The target is the bacterial large ribosomal subunit protein uL22.

Target sequence: MAFAVARARYLRIAPRKLRLVADLIRGKTVEEARTMLAYSLKRGAPLLSKVLESAVANAEYVATERNERIDSEEMLVTWITVDEGPTLRRFRPQPRGRATRIRKRSSHVELWLGEAVEAEEGAGVKATR

Starting binder sequence: GIMEIDGFTVEIVPIEGEDPDEPYVRIIFRDEDGEVMAIASMPADDVSEEYIREVIERIKRYQ

Modelled complex:
């Protein structure tokens, strides 16, 4: 079984917010994930869509290197994690007061695509992180 | 670069990303028979041997 992986760092969104979107696509096919992300109004959706498409590109590269055809839309998001990135502290000027401290959170994400296993020959659903 | 870890051949190749200030690499994982088992992409400064070993361990677990 071959895998395609994409990681992105320093996404400007809080990890808790991005995890809500990541949970929607975990275990879905690429086709389902694309649809869910395309119709989502969450800020995390376009960010994860970009990571998903990077992983799809890697999957097509695997197929090319193996001289195989794959149906990338039927591949599964077998694993996705969101980790906390650095928190940036900024001061925003105020017209009649002291600058207000603001926090800009960031996230790191890793997404794996795997091939669907025909007739339950693989038991990958129990892999934990 | 090219390295061997746990019987895998791991090749790291620069790729162009959307942000020219954040370069990305492609990492190609080949098993003992030369078969591509995984391809990963990520920022170049995100690559570590520890991560590469984690990927290999996951590949092995699902074979």
């Amino acid at each position: 079984m071959a895998f395609a992986v994409a990681r992105a760092r320093y996404l400007r969104i809080a990890p808790r917010k991005l995890r809500l979107v990541a949970d929607l696509i975990r275990g879905k096919t690429v086709e389902e994930a694309r649809t869910m992300l395309a119709y989502s109004l969450k800020r995390g959706a376009p960010l994860l869509s970009k990571v998903l498409e990077s992983a799809v590109a890697n999957a097509e590269y695997v197929a090319t290197e193996r001289n195989e055809r794959i149906d990338s839309e039927e591949m599964l998001v077998t694993w996705i994690t969101v980790d906390e990135g650095p928190t940036l502290r900024r001061f925003r000027p105020q017209p009649r007061g002291r600058a207000t401290r603001i926090r800009k959170r960031s996230s790191h994400v890793e997404l794996w695509l795997g091939e669907a296993v025909e007739a339950e020959e693989g038991a990958g659903v129990k892999a934990t992180r | 670069g090219i390295m061997e870890i746990d019987g895998f051949t791991v090749e790291i190749v620069p790729i162009e990303g959307e942000d020219p200030d954040e370069p990305y690499v492609r990492i190609i994982f080949r098993d003992e028979d030369g078969e591509v088992m995984a391809i990963a992409s990520m920022p170049a400064d995100d690559v570590s041997e520890e991560y590469i070993r984690e990927v290999i361990e996951r590949i092995k677990r699902y074979q």

Every structure and outcome here is a computed prediction, and none rests on a binding measurement.

## Candidate 1

What does D45E, in a loop of the binder, do to the starting design?

The candidate is expected to be a weaker binder. D45 has no lasting contact with the target, whereas the longer glutamate reaches target R9 and forms a salt bridge. That looks favorable, so the contacts do not explain the loss. The starting design remains the baseline.

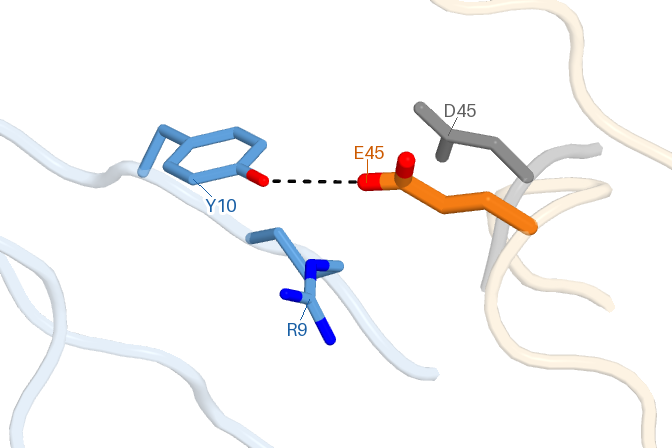
D45E near target R9 and Y10, with the old side chain gray, the new one orange and target residues blue. These views use one predicted model apiece and draw its polar contacts as dashes; the text counts only contacts that most of the models share.

## Candidate 2

How does the baseline respond to V55Y in the binder's helix?

A much weaker binder is expected. V55 rests against target W112, while the tyrosine lies against target V5 and E110 and hydrogen-bonds to E110. Elsewhere, new hydrogen bonds appear, but binder Y51 stops packing against target E110 and binder I59 leaves target F3. The larger ring may unsettle the helix in this setting, and it is not kept.

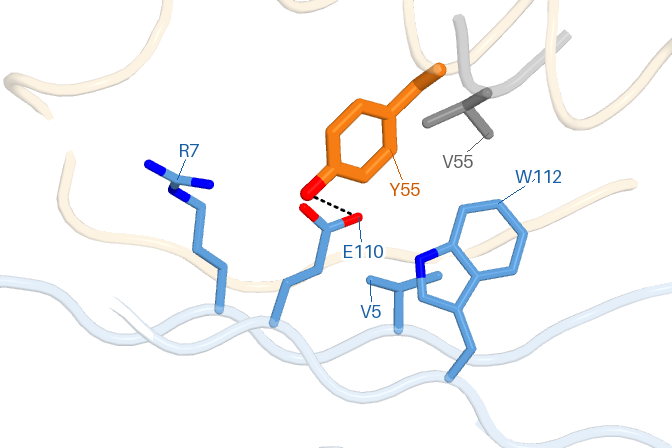
V55Y with target V5, R7, E110 and W112.

## Candidate 3

What follows from S41Q in the binder's fourth strand?

This candidate is expected to bind far more weakly. S41 pairs its backbone with target V5 and R7 and also hydrogen-bonds to target N58. With glutamine, no reliable bound arrangement emerges. The longer side chain probably lacks room where the paired strands meet the target's helix, so serine stays.

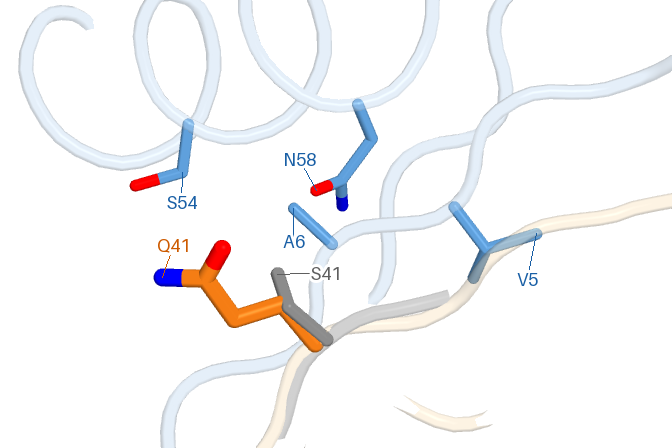
S41Q beside target V5, A6, S54 and N58.

## Candidate 4

What is the effect of I59A in the binder's helix?

The expectation is a weaker binder. Both isoleucine and alanine touch target F3, and with alanine, binder V55 and Y62 gain contacts with target F3 and M1, respectively. These apparently fail to make up for the nonpolar surface lost on shrinking to a methyl group. The baseline keeps I59.

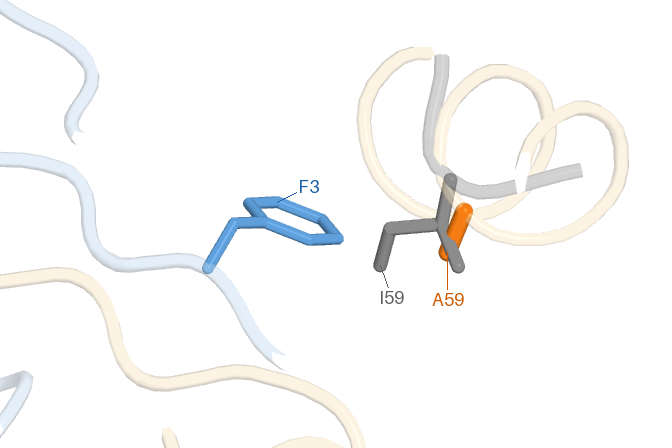
I59A next to target F3.

## Candidate 5

How does M37L, at the start of the binder's fourth strand, compare with the baseline?

It is expected to be a weaker binder. Methionine and leucine both pair with target F3 through backbone hydrogen bonding, so the contacts offer no explanation. Branched leucine may fit its surroundings less easily than flexible methionine, which is retained.

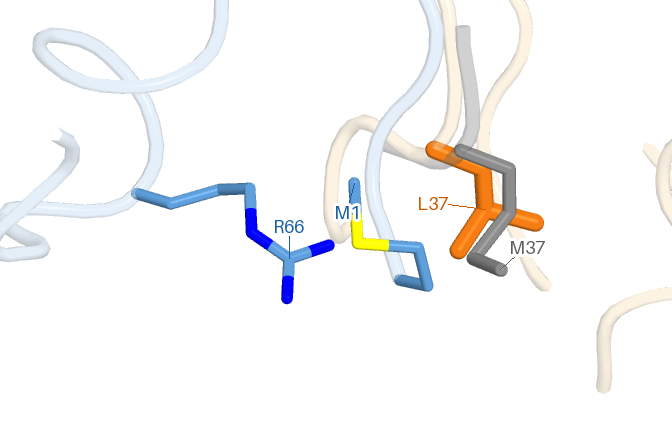
M37L with target M1 and R66.

## Candidate 6

What happens when I39V/S41T/Y62H alters the binder's fourth strand and helix together?

The result is expected to be a stronger binder. V39 preserves the isoleucine's backbone pairing with target F3 and V5 and its packing against target N58, Y61 and V62. T41 likewise keeps the serine's pairing and its hydrogen bond to target N58. H62 still touches target F3 but lacks the tyrosine's contact with target G124, and binder I28 now meets target Y61.

Valine and threonine both favor strands and may suit this snug site, but no single replacement can be credited. All three enter the baseline.

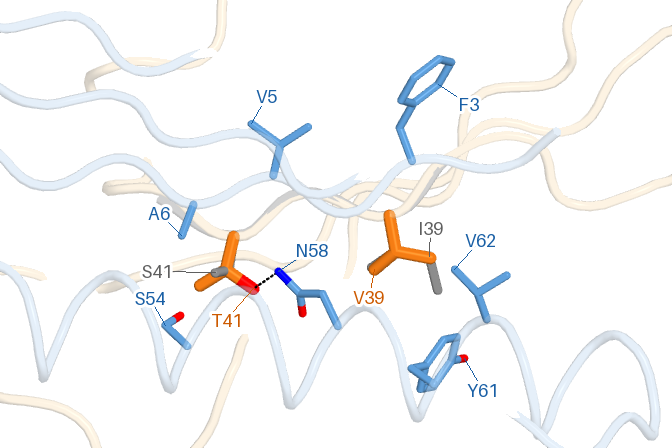
I39V and S41T among target F3, V5, A6, S54, N58, Y61 and V62.

## Candidate 7

What does A38I, in the binder's fourth strand, do to the new baseline?

A weaker binder is the predicted result. Alanine touches target F3, and isoleucine reaches target W112 as well. However, binder M37 loses its backbone pairing with F3, and binder I59 and H62 lose contact with that ring. The added bulk seems to disrupt the packing around F3, so A38 stays.

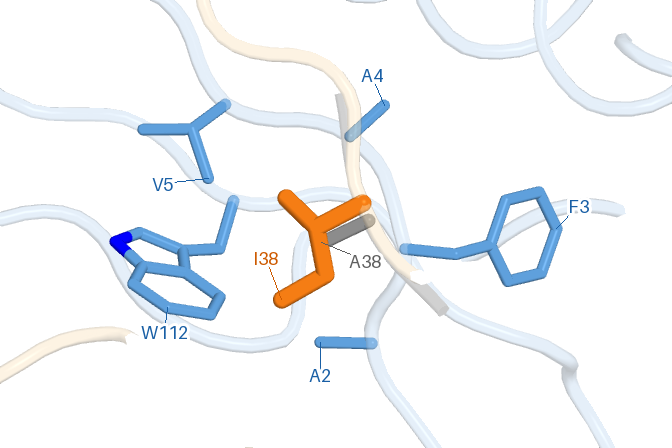
A38I with target A2, F3, A4, V5 and W112.

## Candidate 8

How does E35I fare in the loop before the binder's fourth strand?

The candidate is expected to bind about as well as the baseline. E35 lies against target R66 and forms a salt bridge with it, while isoleucine only grazes it. The charge pair evidently adds little, perhaps because water competes for it. E35 remains.

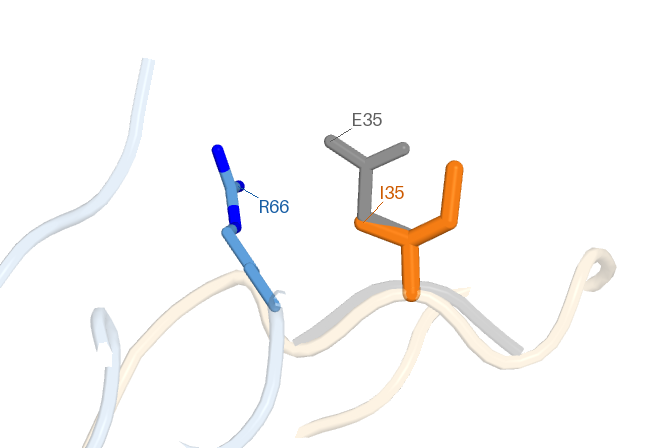
E35I beside target R66.

## Candidate 9

What does V55Y do in the helix of a baseline that carries I39V/S41T/Y62H?

Here it is expected to give a stronger binder. The tyrosine keeps the valine's contact with target W112, adds packing against target V5 and E110, and hydrogen-bonds to E110. Binder I59 now meets target W112, and binder H62 meets target W79. Binder Y51 gives up target E110 and hydrogen-bonds to target R7, while binder D46 loses some packing against R7.

In candidate 2, the same tyrosine misses W112. The intervening replacements appear to let the helix accommodate it, showing how a side chain's value can depend on the rest of the design. V55Y joins the baseline.

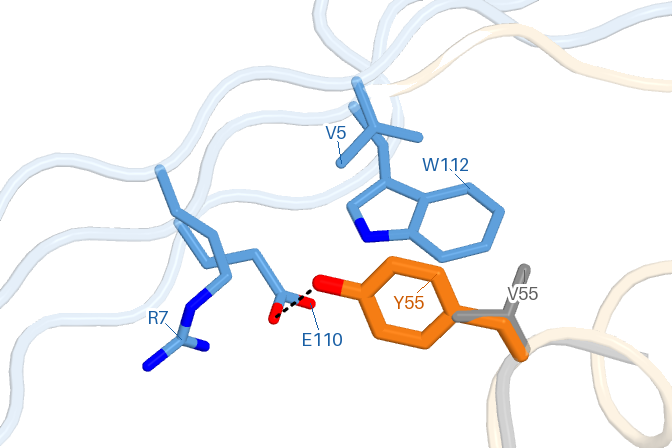
V55Y alongside target V5, R7, E110 and W112.

## Candidate 10

What comes of A38L/Y51R/R58F, spanning the binder's fourth strand and helix?

The expected binding is essentially unchanged. L38 extends the alanine's contact with target F3 to target V5 and W112. R51 packs against target R7 as tyrosine does, but trades a hydrogen bond for a nearby like charge. F58 keeps target W112 and gains F3, while giving up the arginine's contact with target W79 and salt bridge to target E110. Binder Y55, I59 and H62 also lose some packing. Gains and losses may cancel, and none of the replacements is adopted.

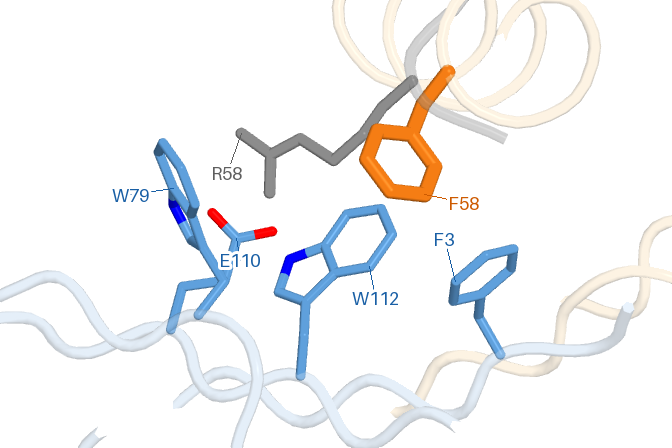
R58F with target F3, W79, E110 and W112.

## Candidate 11

What is the outcome of V39L in the binder's fourth strand?

It is expected to make a far weaker binder. V39 pairs with the target's strand and nestles against target N58, Y61 and V62, but with leucine the complex has no dependable placement. Isoleucine and valine both fit here, and both branch at the first side-chain carbon. Leucine branches farther out, so shape probably matters more than size. V39 stays.

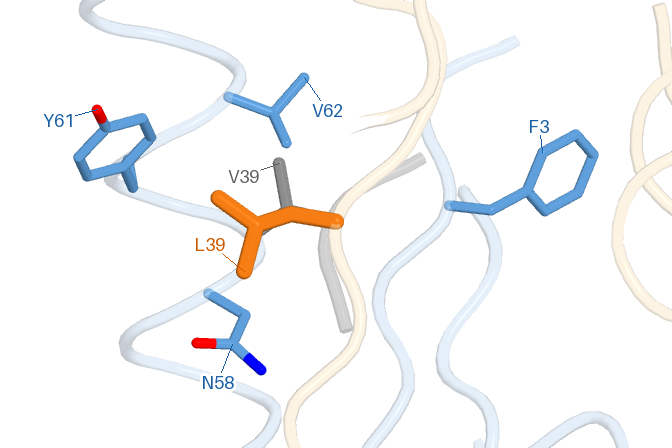
V39L among target F3, N58, Y61 and V62.

## Candidate 12

How does H62D, near the end of the binder's helix, affect the design?

The candidate should be a weaker binder, according to the prediction. Histidine lies against target W79, whereas aspartate touches target F3 instead. A small, charged group is probably a poorer partner for this aromatic patch than the rings of histidine or tyrosine. H62 is kept.

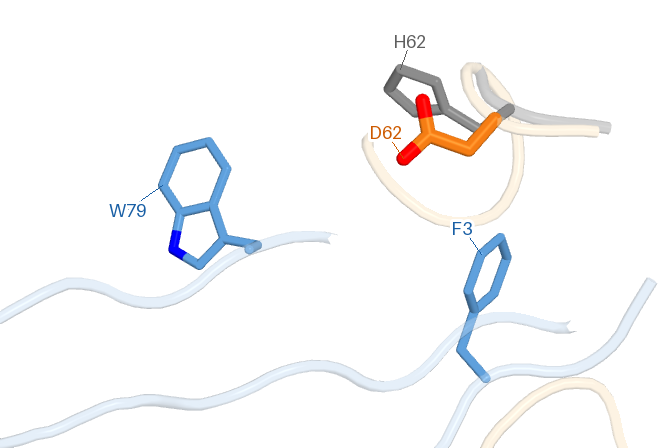
H62D near target F3 and W79.

## Candidate 13

What does P43T do at the end of the binder's fourth strand?

Expected binding becomes much weaker. Proline packs against target R7 and R9, while threonine holds no consistent contact. Binder R26 gains a hydrogen bond to target N58, evidently too little to compensate. Proline's rigid ring may both shape the strand's end and offer a surface for the arginines' hydrocarbon stems. The baseline is unchanged.

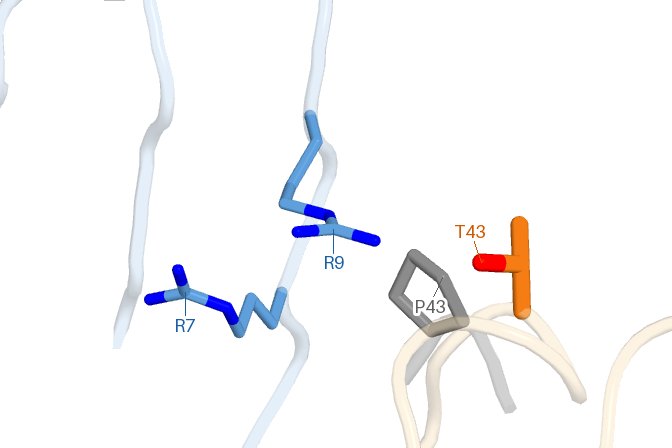
P43T with target R7 and R9.

## Candidate 14

And what does P43N do at the same binder position?

It too is expected to be a much weaker binder. Asparagine loses the proline's contact with target R7 and only brushes R9. Binder M42, D46 and Y51 also lose interactions with R7, although binder R26 again bonds to target N58. Both polar replacements suggest that proline helps organize this end of the interface, and it stays.

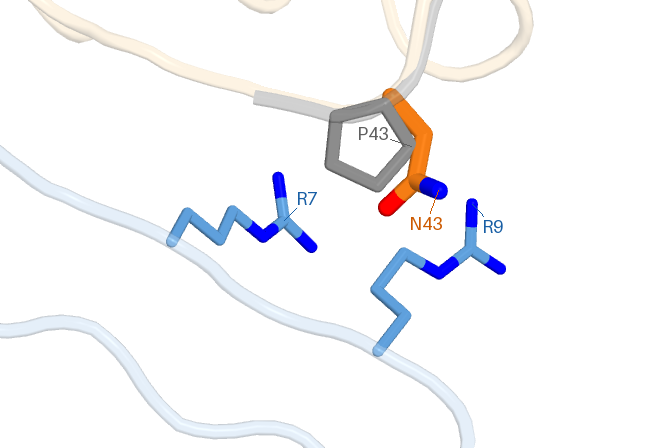
P43N with target R7 and R9.

## Candidate 15

How does the design fare with Q63H at the binder's last residue?

A far weaker binder is expected. Glutamine rests against target M1 and hydrogen-bonds to its backbone. Histidine scarcely reaches M1, and binder H62 loses target W79. The flexible amide may secure the end of the helix in a way the ring cannot, so Q63 is retained.

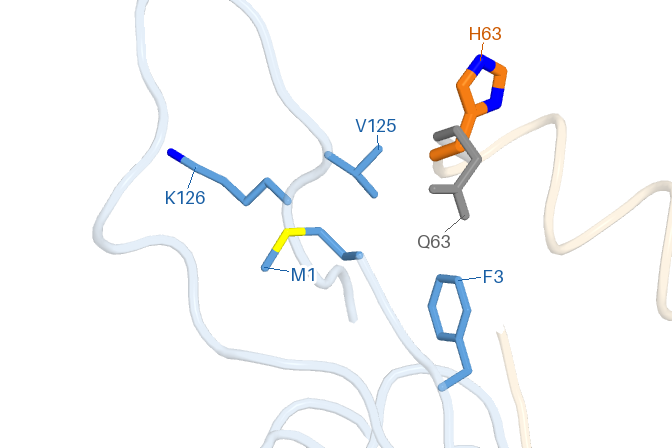
Q63H near target M1, F3, V125 and K126.

## Candidate 16

What results from E35D/D46N/R58L, in two binder loops and the helix?

Together they are expected to yield a much weaker binder. The shorter D35 loses the salt bridge to target R66. Neutral N46 still packs against target R9, but has only hydrogen bonding to target R7 in place of salt bridges to both. L58 keeps target W112 while losing W79 and the salt bridge to E110. Packing by binder P43, I59 and H62 shifts or disappears.

Since candidate 8 tolerates losing the R66 bridge, D46N and R58L are the likelier causes, though neither is tested alone. None is carried forward.

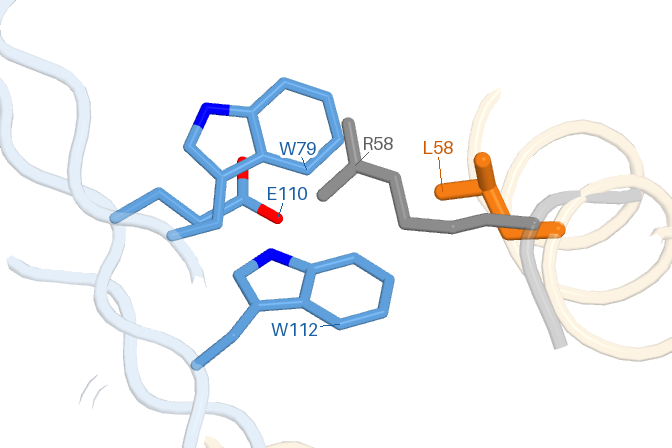
R58L with target W79, E110 and W112.

## Candidate 17

What does Y51R, in the binder's helix, do by itself?

It is expected to produce a stronger binder. Both residues pack against target R7, but arginine loses the tyrosine's hydrogen bond and brings positive charges close together. Arginines can stack, especially with acidic groups nearby, yet the contacts do not explain the gain. The result suggests that A38L and R58F together offset this benefit in candidate 10. Y51R enters the baseline.

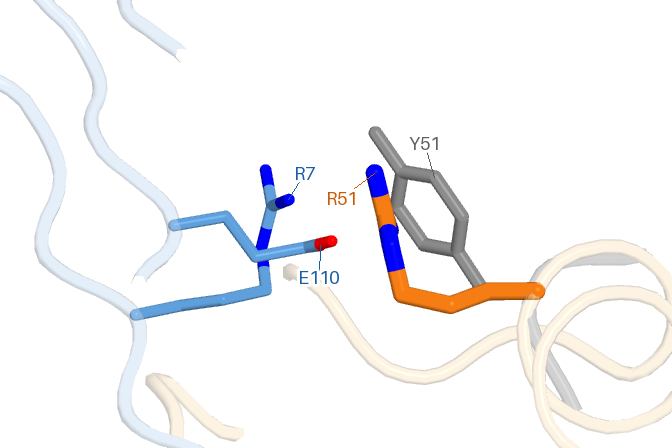
Y51R with target R7 and E110.

## What the target favors

The best design carries I39V/S41T/Y51R/V55Y/Y62H. It is expected to be a much stronger binder than the starting design, and its interface is modelled with confidence.

Final binder sequence: GIMEIDGFTVEIVPIEGEDPDEPYVRIIFRDEDGEVMAVATMPADDVSEERIREYIERIKRHQ

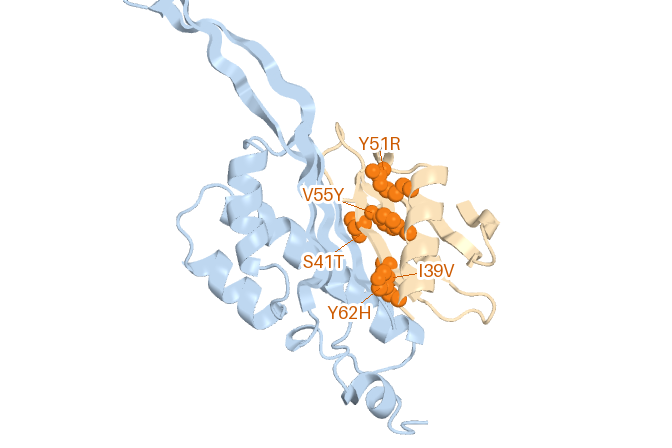
The final complex, with the target pale blue, the binder pale orange and side chains that differ from the start as orange spheres.

The predictions favor a binder strand whose residues 37, 39 and 41 pair with the backbone of target F3, V5 and R7. Along it, they favor methionine at 37, a small alanine at 38, valine or isoleucine at 39 against the target's helix, and threonine or serine at 41 to hydrogen-bond with target N58. Near target R7 and R9, the preferred binder residues are a rigid P43, an acidic D46 and, less intuitively, R51.

On the binder's helix, the predictions favor broad contact with target W79, E110 and W112. This comes from tyrosine at 55, provided the rest of the design accommodates it, arginine at 58, a sizeable nonpolar residue at 59 and a ring at 62. Glutamine at 63 holds the backbone of target M1.

The binder replacements to avoid, as modelled, are leucine at 37 or 39, isoleucine at 38, glutamine at 41, threonine or asparagine at 43, alanine at 59, aspartate at 62 and histidine at 63. Peripheral salt bridges are a poor guide: removing the one at binder 35 changes little, and adding one at binder 45 accompanies weaker predicted binding.